Researcher: The target is a thiol reductase thioredoxin from Burkholderiales.

Its sequence: MPSLNSDKKSWWMLCLCAEWCNVCRALRPEFESLATDWPHIRFAWVDVEDEEALVGELEIETFPTLLIGDADEVRFLGPVQPRAQVLARLLAGLTSGDGVALDDSLALAALKAVIQSRG

The starting nanobody, numbered sequentially along the chain: QLQLQESGPGLVKPSETLSLTCTVSGGSVLSEDSYLSWIRQPPGKGLEWIGHIFYTGLTRYNPSLKNRVTISVDTSKNQFSLKLSSVTAADTAVYYCARIDLQGGRIDSRGQGTLVTVSS

Computed backbone of the complex, before any changes:
Amino acid sequence: MPSLNSDKKSWWMLCLCAEWCNVCRALRPEFESLATDWPHIRFAWVDVEDEEALVGELEIETFPTLLIGDADEVRFLGPVQPRAQVLARLLAGLTSGDGVALDDSLALAALKAVIQSRG
Amino acid sequence: QLQLQESGPGLVKPSETLSLTCTVSGGSVLSEDSYLSWIRQPPGKGLEWIGHIFYTGLTRYNPSLKNRVTISVDTSKNQFSLKLSSVTAADTAVYYCARIDLQGGRIDSRGQGTLVTVSS
């Protein structure tokens, strides 16, 4: 049973957004409330303009964008409809299904940076 | 029931463009509650993500393939396609198309796969 600082085994759901995005601001309370339904998954709100160092060279073209995975693998990076029900269903499918890891080094670097900063 | 089927040439010459089509039946190729993906499995190796396209038209590609990959949709034929340019023997693989349901959070359907061999 791993008991070390082993956030690399815990899944994270990052919502990548910007302060000026009205859709993001409306989603945020629902995102934070959703976290209480998934106590084994870490949720983080990331403002890509305020936290450029964490995002690095990863380019985000639309908001909100979800980045989901663990310290070893990215499982999802993309836009979503900004509703908590959609996010919950995506998490349920990714954690229970046979998915394919995204071999995306920039996305993984960003995910690792957030895990280290917030972990 | 939604079904996906890959089609295209099984043999492609080096330096040419690999072109595959995924035909969707039993539902729409574009939907606000799903996105479409191409993946492949080289012989004796694990699955490798190629890229996907969302209902918005936004694409995201594996960075290692980004300059060689185009994914597109033809709604009139209810199909989406993969083009991978400048192929080499390393691109020999079984290629799969898939649809991922955002409402249910899981792979909705995946084709049975088609082998593409890159050979002189």

Modeller: Every structure and binding effect we discuss is inferred by computation, not measured.

Researcher: Would E32->L, in CDR1, make the binder better?

Modeller: Probably not; predicted binding looks unchanged. The glutamate only grazes target Q81 and the leucine finds no lasting partner, so little seems to be at stake. The starting design remains the parent sequence, the best so far, on which the next variant is built.

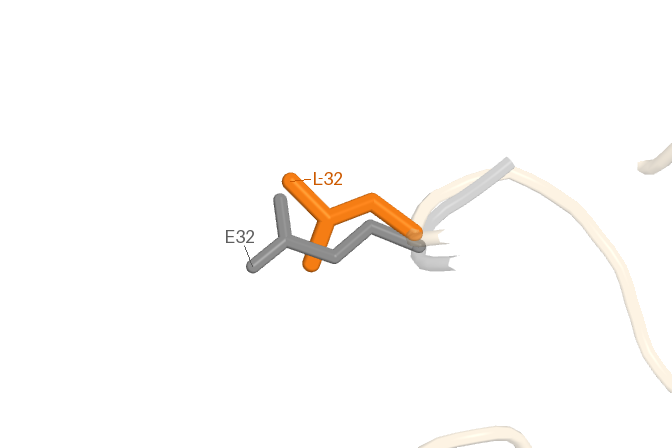
E32->L with the old binder laid onto the new pose; close-ups show the old side chain gray, the new one orange and target residues blue, though none is near enough here. Here and below, any dashes link polar atoms that lie close in one sampled model; the text goes by what most predictions agree on, which may be fewer bonds.

Researcher: Is the CDR3 variant L102->H a stronger or weaker binder than the parent sequence?

Modeller: Weaker, by prediction. Binder L102 rests against target F76 and L90, whereas the histidine variant cannot be placed reliably. A polar ring probably suits that hydrophobic patch poorly. Leucine stays.

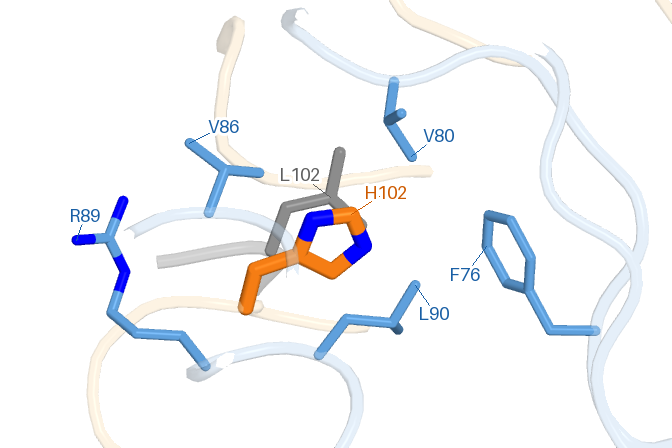
L102->H among target F76, V86, R89 and L90.

Researcher: What does T56->I in CDR2 do to binding?

Modeller: Positive, and the predicted gain is large. Threonine has no stable contact, while isoleucine reaches target P79, plausibly because a larger, nonpolar side chain covers the proline ring better. Elsewhere, binder R60 gains a salt bridge to target E61, binder D101 a backbone hydrogen bond to target R89, and binder L102 contact with target V86, though binder N62 leaves target D103. This variant becomes the parent sequence.

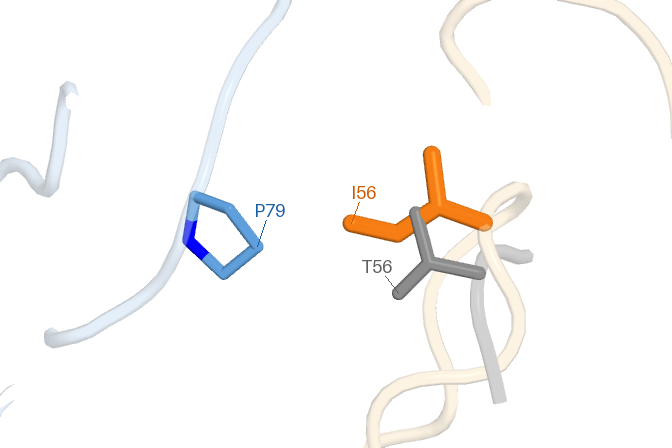
T56->I beside target P79.

Researcher: Would swapping the parent sequence for the CDR2 variant L58->D improve our hit?

Modeller: No, a large predicted setback. Leucine lies against target E61 and P79. Aspartate keeps the proline contact and hydrogen-bonds to target T62, but the pose shifts, breaking the salt bridges from binder D33 to target R83 and binder R60 to target E61. Repulsion from that glutamate may contribute.

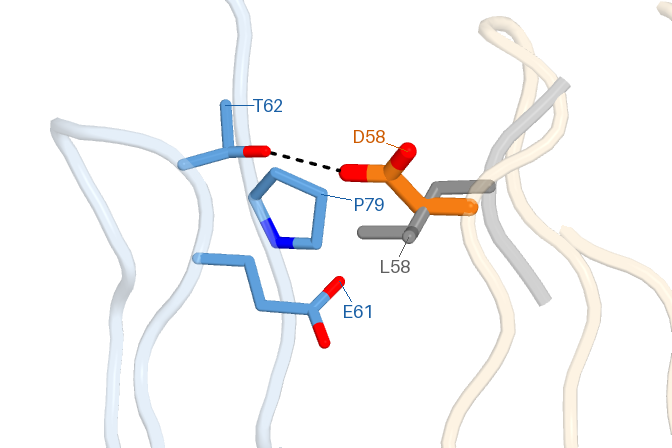
L58->D with target E61, T62 and P79.

Researcher: Would L58->T make the binder better?

Modeller: Probably not; it is modelled as worse. Threonine still meets target P79 but not E61, which also loses its bridge to binder R60. Binder D101 and G104 give up backbone hydrogen bonds to target R89, and new hydrogen bonds elsewhere do not compensate. Even uncharged polarity seems unwelcome here, so leucine stays.

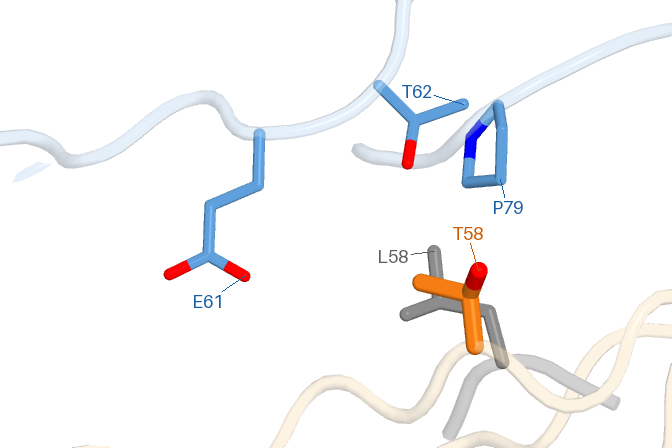
L58->T with target E61, T62 and P79.

Researcher: Does I100->L, in CDR3, give a stronger or weaker binder?

Modeller: Weaker, as computed. Isoleucine has no persistent contact, and leucine merely brushes target L90. Binder W49 and N62 pick up target D103, and binder Y55 hydrogen-bonds to target Q81, but binder R60 loses its bridge to target E61. These mixed changes do not clearly explain the decline.

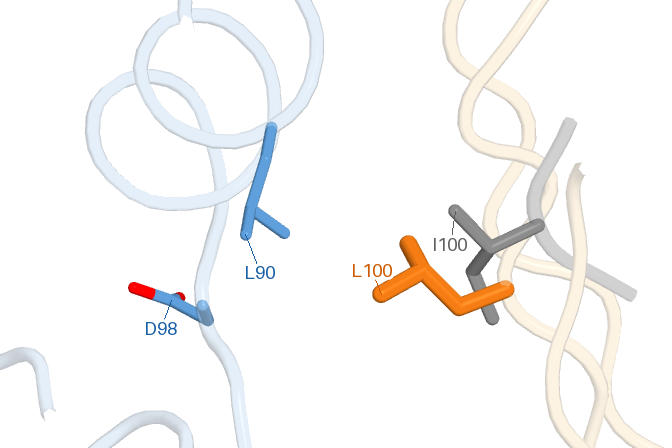
I100->L with target L90 and D98.

Researcher: What's the effect of F54->W, in CDR2, on binding?

Modeller: Negative, in the prediction. Either ring covers target F76, G78 and P79, but the bulkier indole may disturb its neighbours. Binder R60 switches its salt bridge from target E61 to D104, and CDR3 loses contacts with target V86 and R89. Phenylalanine is kept.

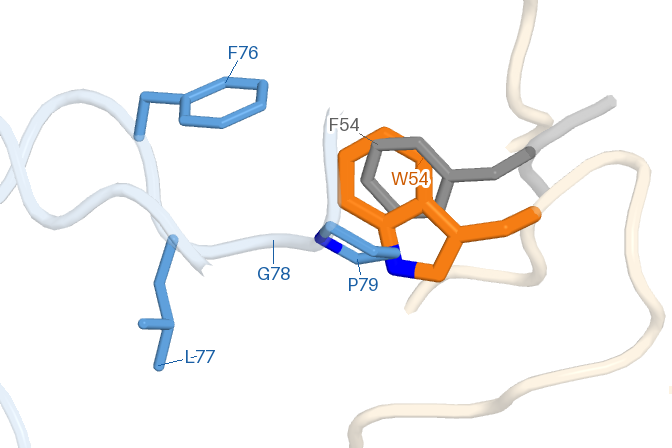
F54->W against target F76, L77, G78 and P79.

Researcher: Would moving to the CDR3 variant D108->E improve our hit?

Modeller: Yes, an improvement is predicted, though the contacts do not explain it. Aspartate skims target D98, the longer glutamate has no regular partner, and binder G104 loses a backbone hydrogen bond to target R89. The substitution joins T56->I in the parent sequence.

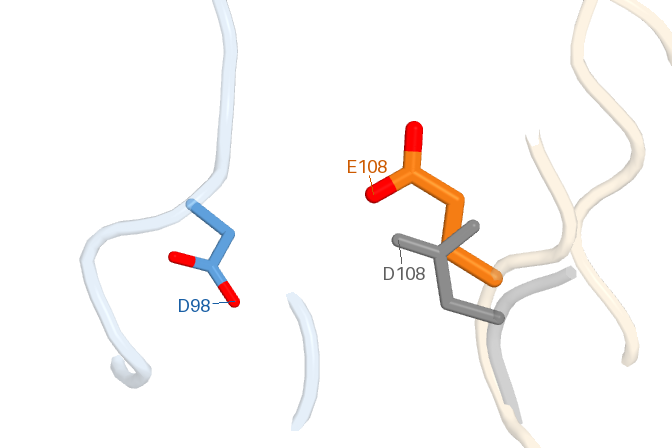
D108->E near target D98.

Researcher: Would D33->W, in CDR1, make the binder better?

Modeller: Probably not; the prediction is far worse. Aspartate touches target Q81 and forms a salt bridge with target R83. Tryptophan leans on target V86 and R89 instead, and binder L102 loses its backbone hydrogen bond to the latter. Added bulk apparently cannot replace the charge pair.

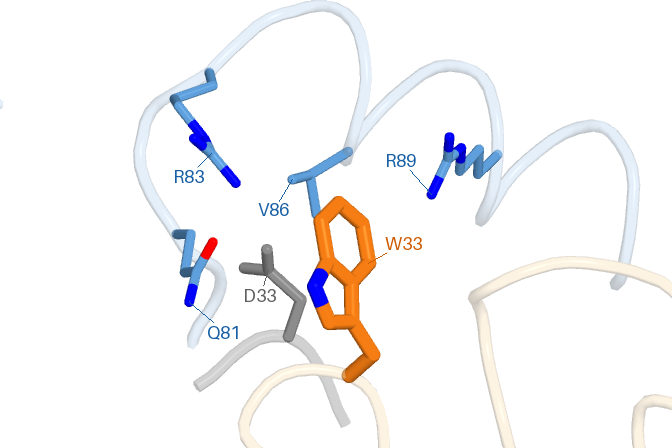
D33->W with target Q81, R83, V86 and R89.

Researcher: Is the CDR2 variant R60->I stronger or weaker than the parent sequence?

Modeller: Far weaker, as modelled. Arginine hydrogen-bonds to the backbone of target E59, pairs with target E61 and lies along target L77. With isoleucine, no dependable pose emerges. A short hydrocarbon can supply neither polar interaction, which is the likely problem.

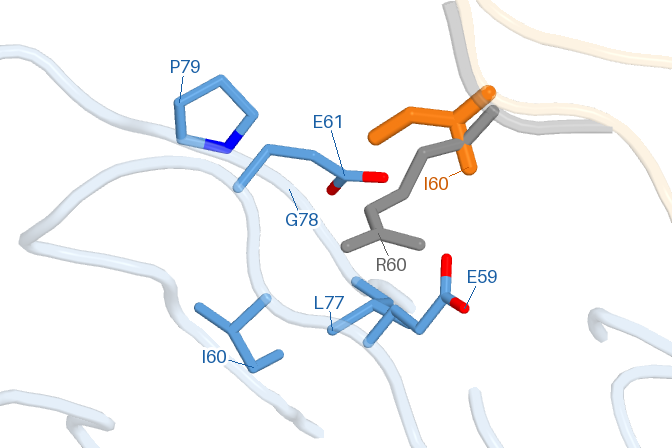
R60->I laid onto the earlier design's pose, with target E59, E61 and L77.

Researcher: And the effect of R60->Y?

Modeller: Negative, by prediction. Tyrosine spreads over target L77, G78 and P79 but lacks arginine's bonds to target E59 and E61. The broader packing seems to repay only part of that loss.

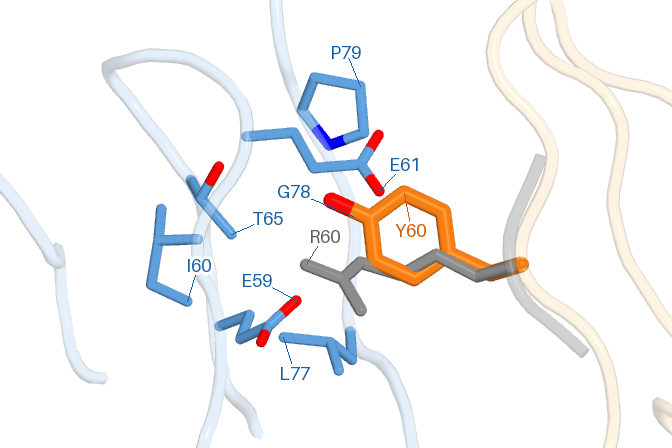
R60->Y with target E59, E61, L77, G78 and P79.

Researcher: Would replacing the parent sequence with the L102->D variant improve our hit?

Modeller: No, the computed setback is large. Binder L102 now nestles against target V86, R89 and L90, with a backbone hydrogen bond to that arginine. Aspartate, like histidine, leaves the pose uncertain. Burying a charge on this largely hydrophobic surface is probably costlier still, despite the nearby arginine.

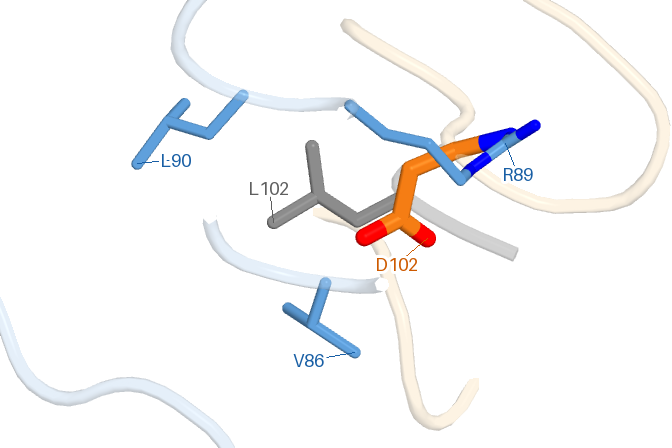
L102->D with target V86, R89 and L90.

Researcher: Would Q103->V, next along CDR3, make the binder better?

Modeller: Probably not; expected binding is about the same. Glutamine only skirts target Q85 and R89, and valine just the latter. Binder L102 loses its hold on that arginine while binder G104 gains a backbone hydrogen bond to it, perhaps an even trade. Glutamine stays.

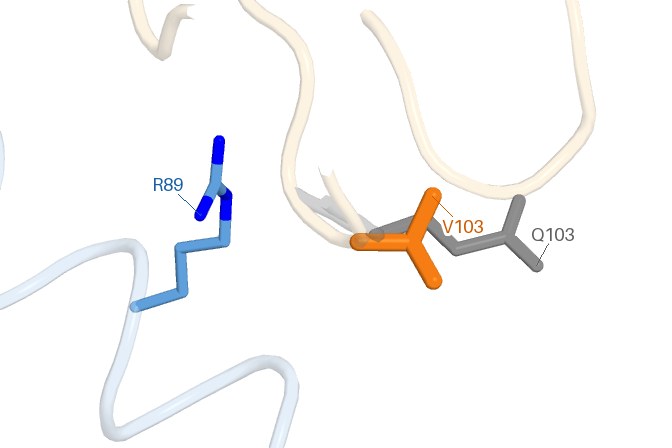
Q103->V near target R89.

Researcher: Back in CDR2, is L58->V stronger or weaker?

Modeller: Neither; it is predicted to be on par with the parent sequence. Valine keeps target P79 and lets go of target E61 without evident cost. Since similarly shaped threonine fares worse, and aspartate far worse, nonpolar character seems to matter more than length. Leucine is retained.

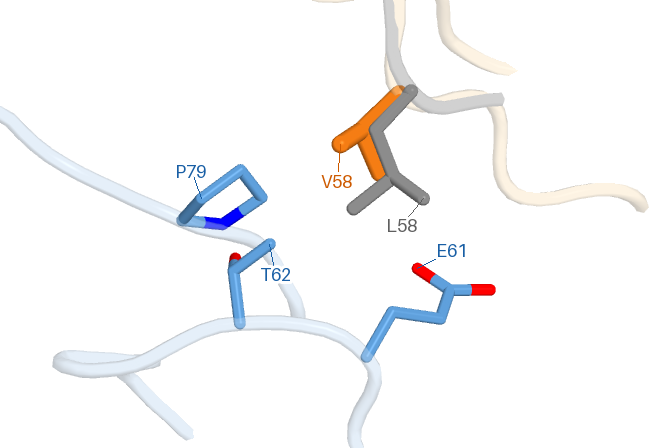
L58->V with target E61, T62 and P79.

Researcher: What's the effect of D33->N on binding?

Modeller: Negative, as computed. Asparagine hydrogen-bonds to target Q81 and touches target V86, but the salt bridge to target R83 is gone, as is some CDR3 packing on target R89 and A92. With size nearly unchanged, the missing charge is the likeliest cause.

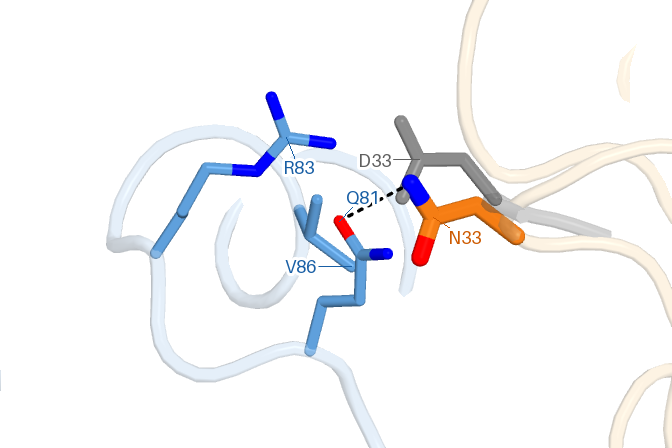
D33->N with target Q81, R83 and V86.

Researcher: Would taking D33->T instead improve our hit?

Modeller: No, a predicted setback. Threonine scarcely reaches target Q81 and makes no bridge to target R83. Binder R60 also loses its bridge to target E61, and binder D101 and G105 their backbone hydrogen bonds to target R89. Again the acid appears to matter, and it stays.

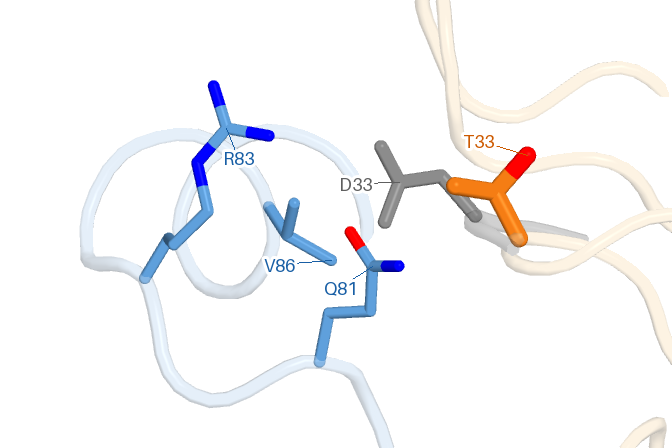
D33->T with target Q81, R83 and V86.

Researcher: Would R60->M make the binder better?

Modeller: Probably not; modelled binding is far worse. Methionine preserves the contact with target L77 but not the bonds to target E59 and E61, and binder L58 slips off that last residue too. A long, flexible chain seems insufficient without arginine's charged, hydrogen-bonding tip.

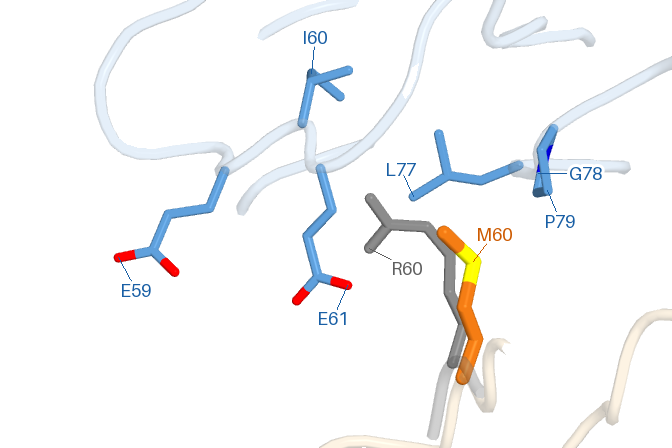
R60->M with target E59, E61 and L77.

Researcher: Is the CDR3 variant G105->L a stronger or weaker binder?

Modeller: Stronger, by prediction. Glycine offers only a backbone hydrogen bond to target R89. Leucine settles among target I68, R75, F76, L90 and L94, with a backbone hydrogen bond to target R75, and probably gains by filling this mostly hydrophobic pocket. The pose shifts: binder D33 trades target R83 for R89, and binder W49 takes over target V100 from binder L47 and adds a backbone hydrogen bond to target D103. This becomes the parent sequence.

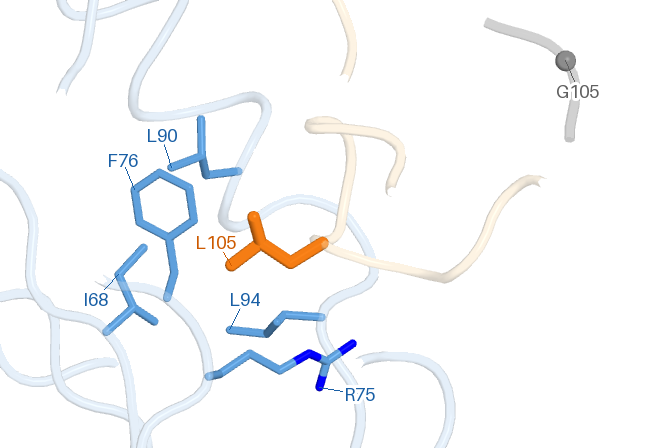
G105->L with the old binder laid onto the new pose, among target I68, R75, F76, L90 and L94.

Researcher: How does T59->Q in CDR2 affect binding?

Modeller: Negatively, and by a large predicted margin. Threonine hardly meets target E61 and glutamine holds nothing steadily, so direct contacts explain little. The pose moves, however, and binder D33 loses its bridge to target R89, while binder W49 loses target V100 and the backbone hydrogen bond to target D103. The damage may be indirect. Threonine stays.

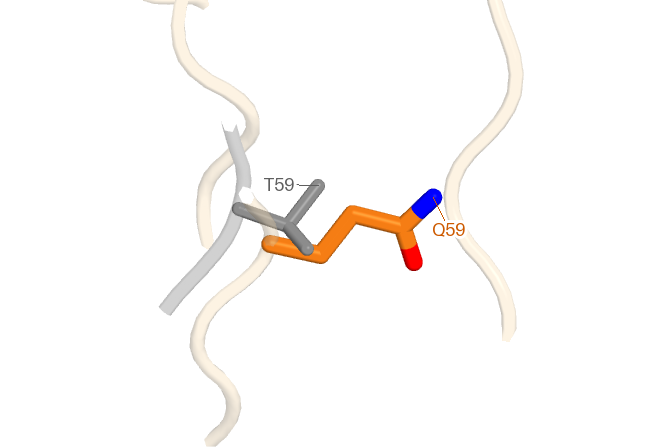
T59->Q, with no target residue close enough to draw.

Researcher: Which design comes out best overall?

Modeller: T56->I/G105->L/D108->E, which is predicted to bind far better than the start and has a confidently modelled interface.

Its sequence: QLQLQESGPGLVKPSETLSLTCTVSGGSVLSEDSYLSWIRQPPGKGLEWIGHIFYIGLTRYNPSLKNRVTISVDTSKNQFSLKLSSVTAADTAVYYCARIDLQGLRIESRGQGTLVTVSS

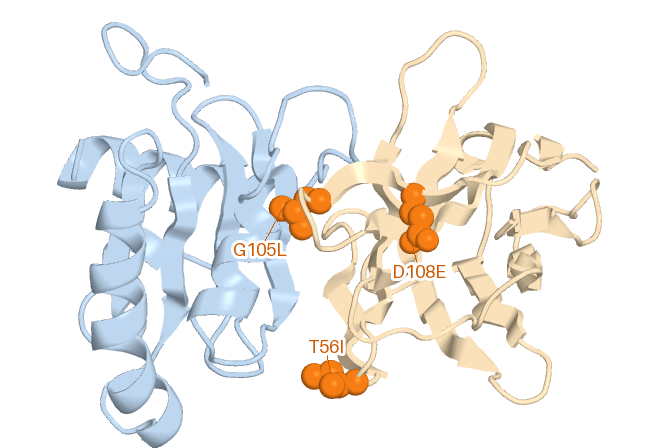
The whole final complex, with the target pale blue, the binder pale orange and the side chains that differ from the start as orange spheres.

Researcher: What does this target want from a binder?

Modeller: The predictions favor hydrophobic cover from target F76 to P79, supplied by binder Y35, F54, I56, L58 and L102. On the binder, that means phenylalanine over tryptophan at 54, isoleucine at 56, leucine or valine at 58 and leucine at 102, with another leucine at 105 for the pocket beside target F76.

Around that core, they favor aspartate at binder 33 to pair with a target arginine, and arginine at binder 60 to reach the target's acidic loop, where it finishes bonded to the backbone of E59. Glutamate at binder 108 is preferred for unclear reasons. Binder W49, N62, P63, R106 and I107 help hold the target's stretch from D98 to L106, though no variant probes them.

The predictions argue against polar side chains at binder 58 and 102, especially aspartate, and against removing the charge at 33 or 60. They also favor leaving binder T59 and I100 alone, since even a residue with little direct contact can be costly to replace.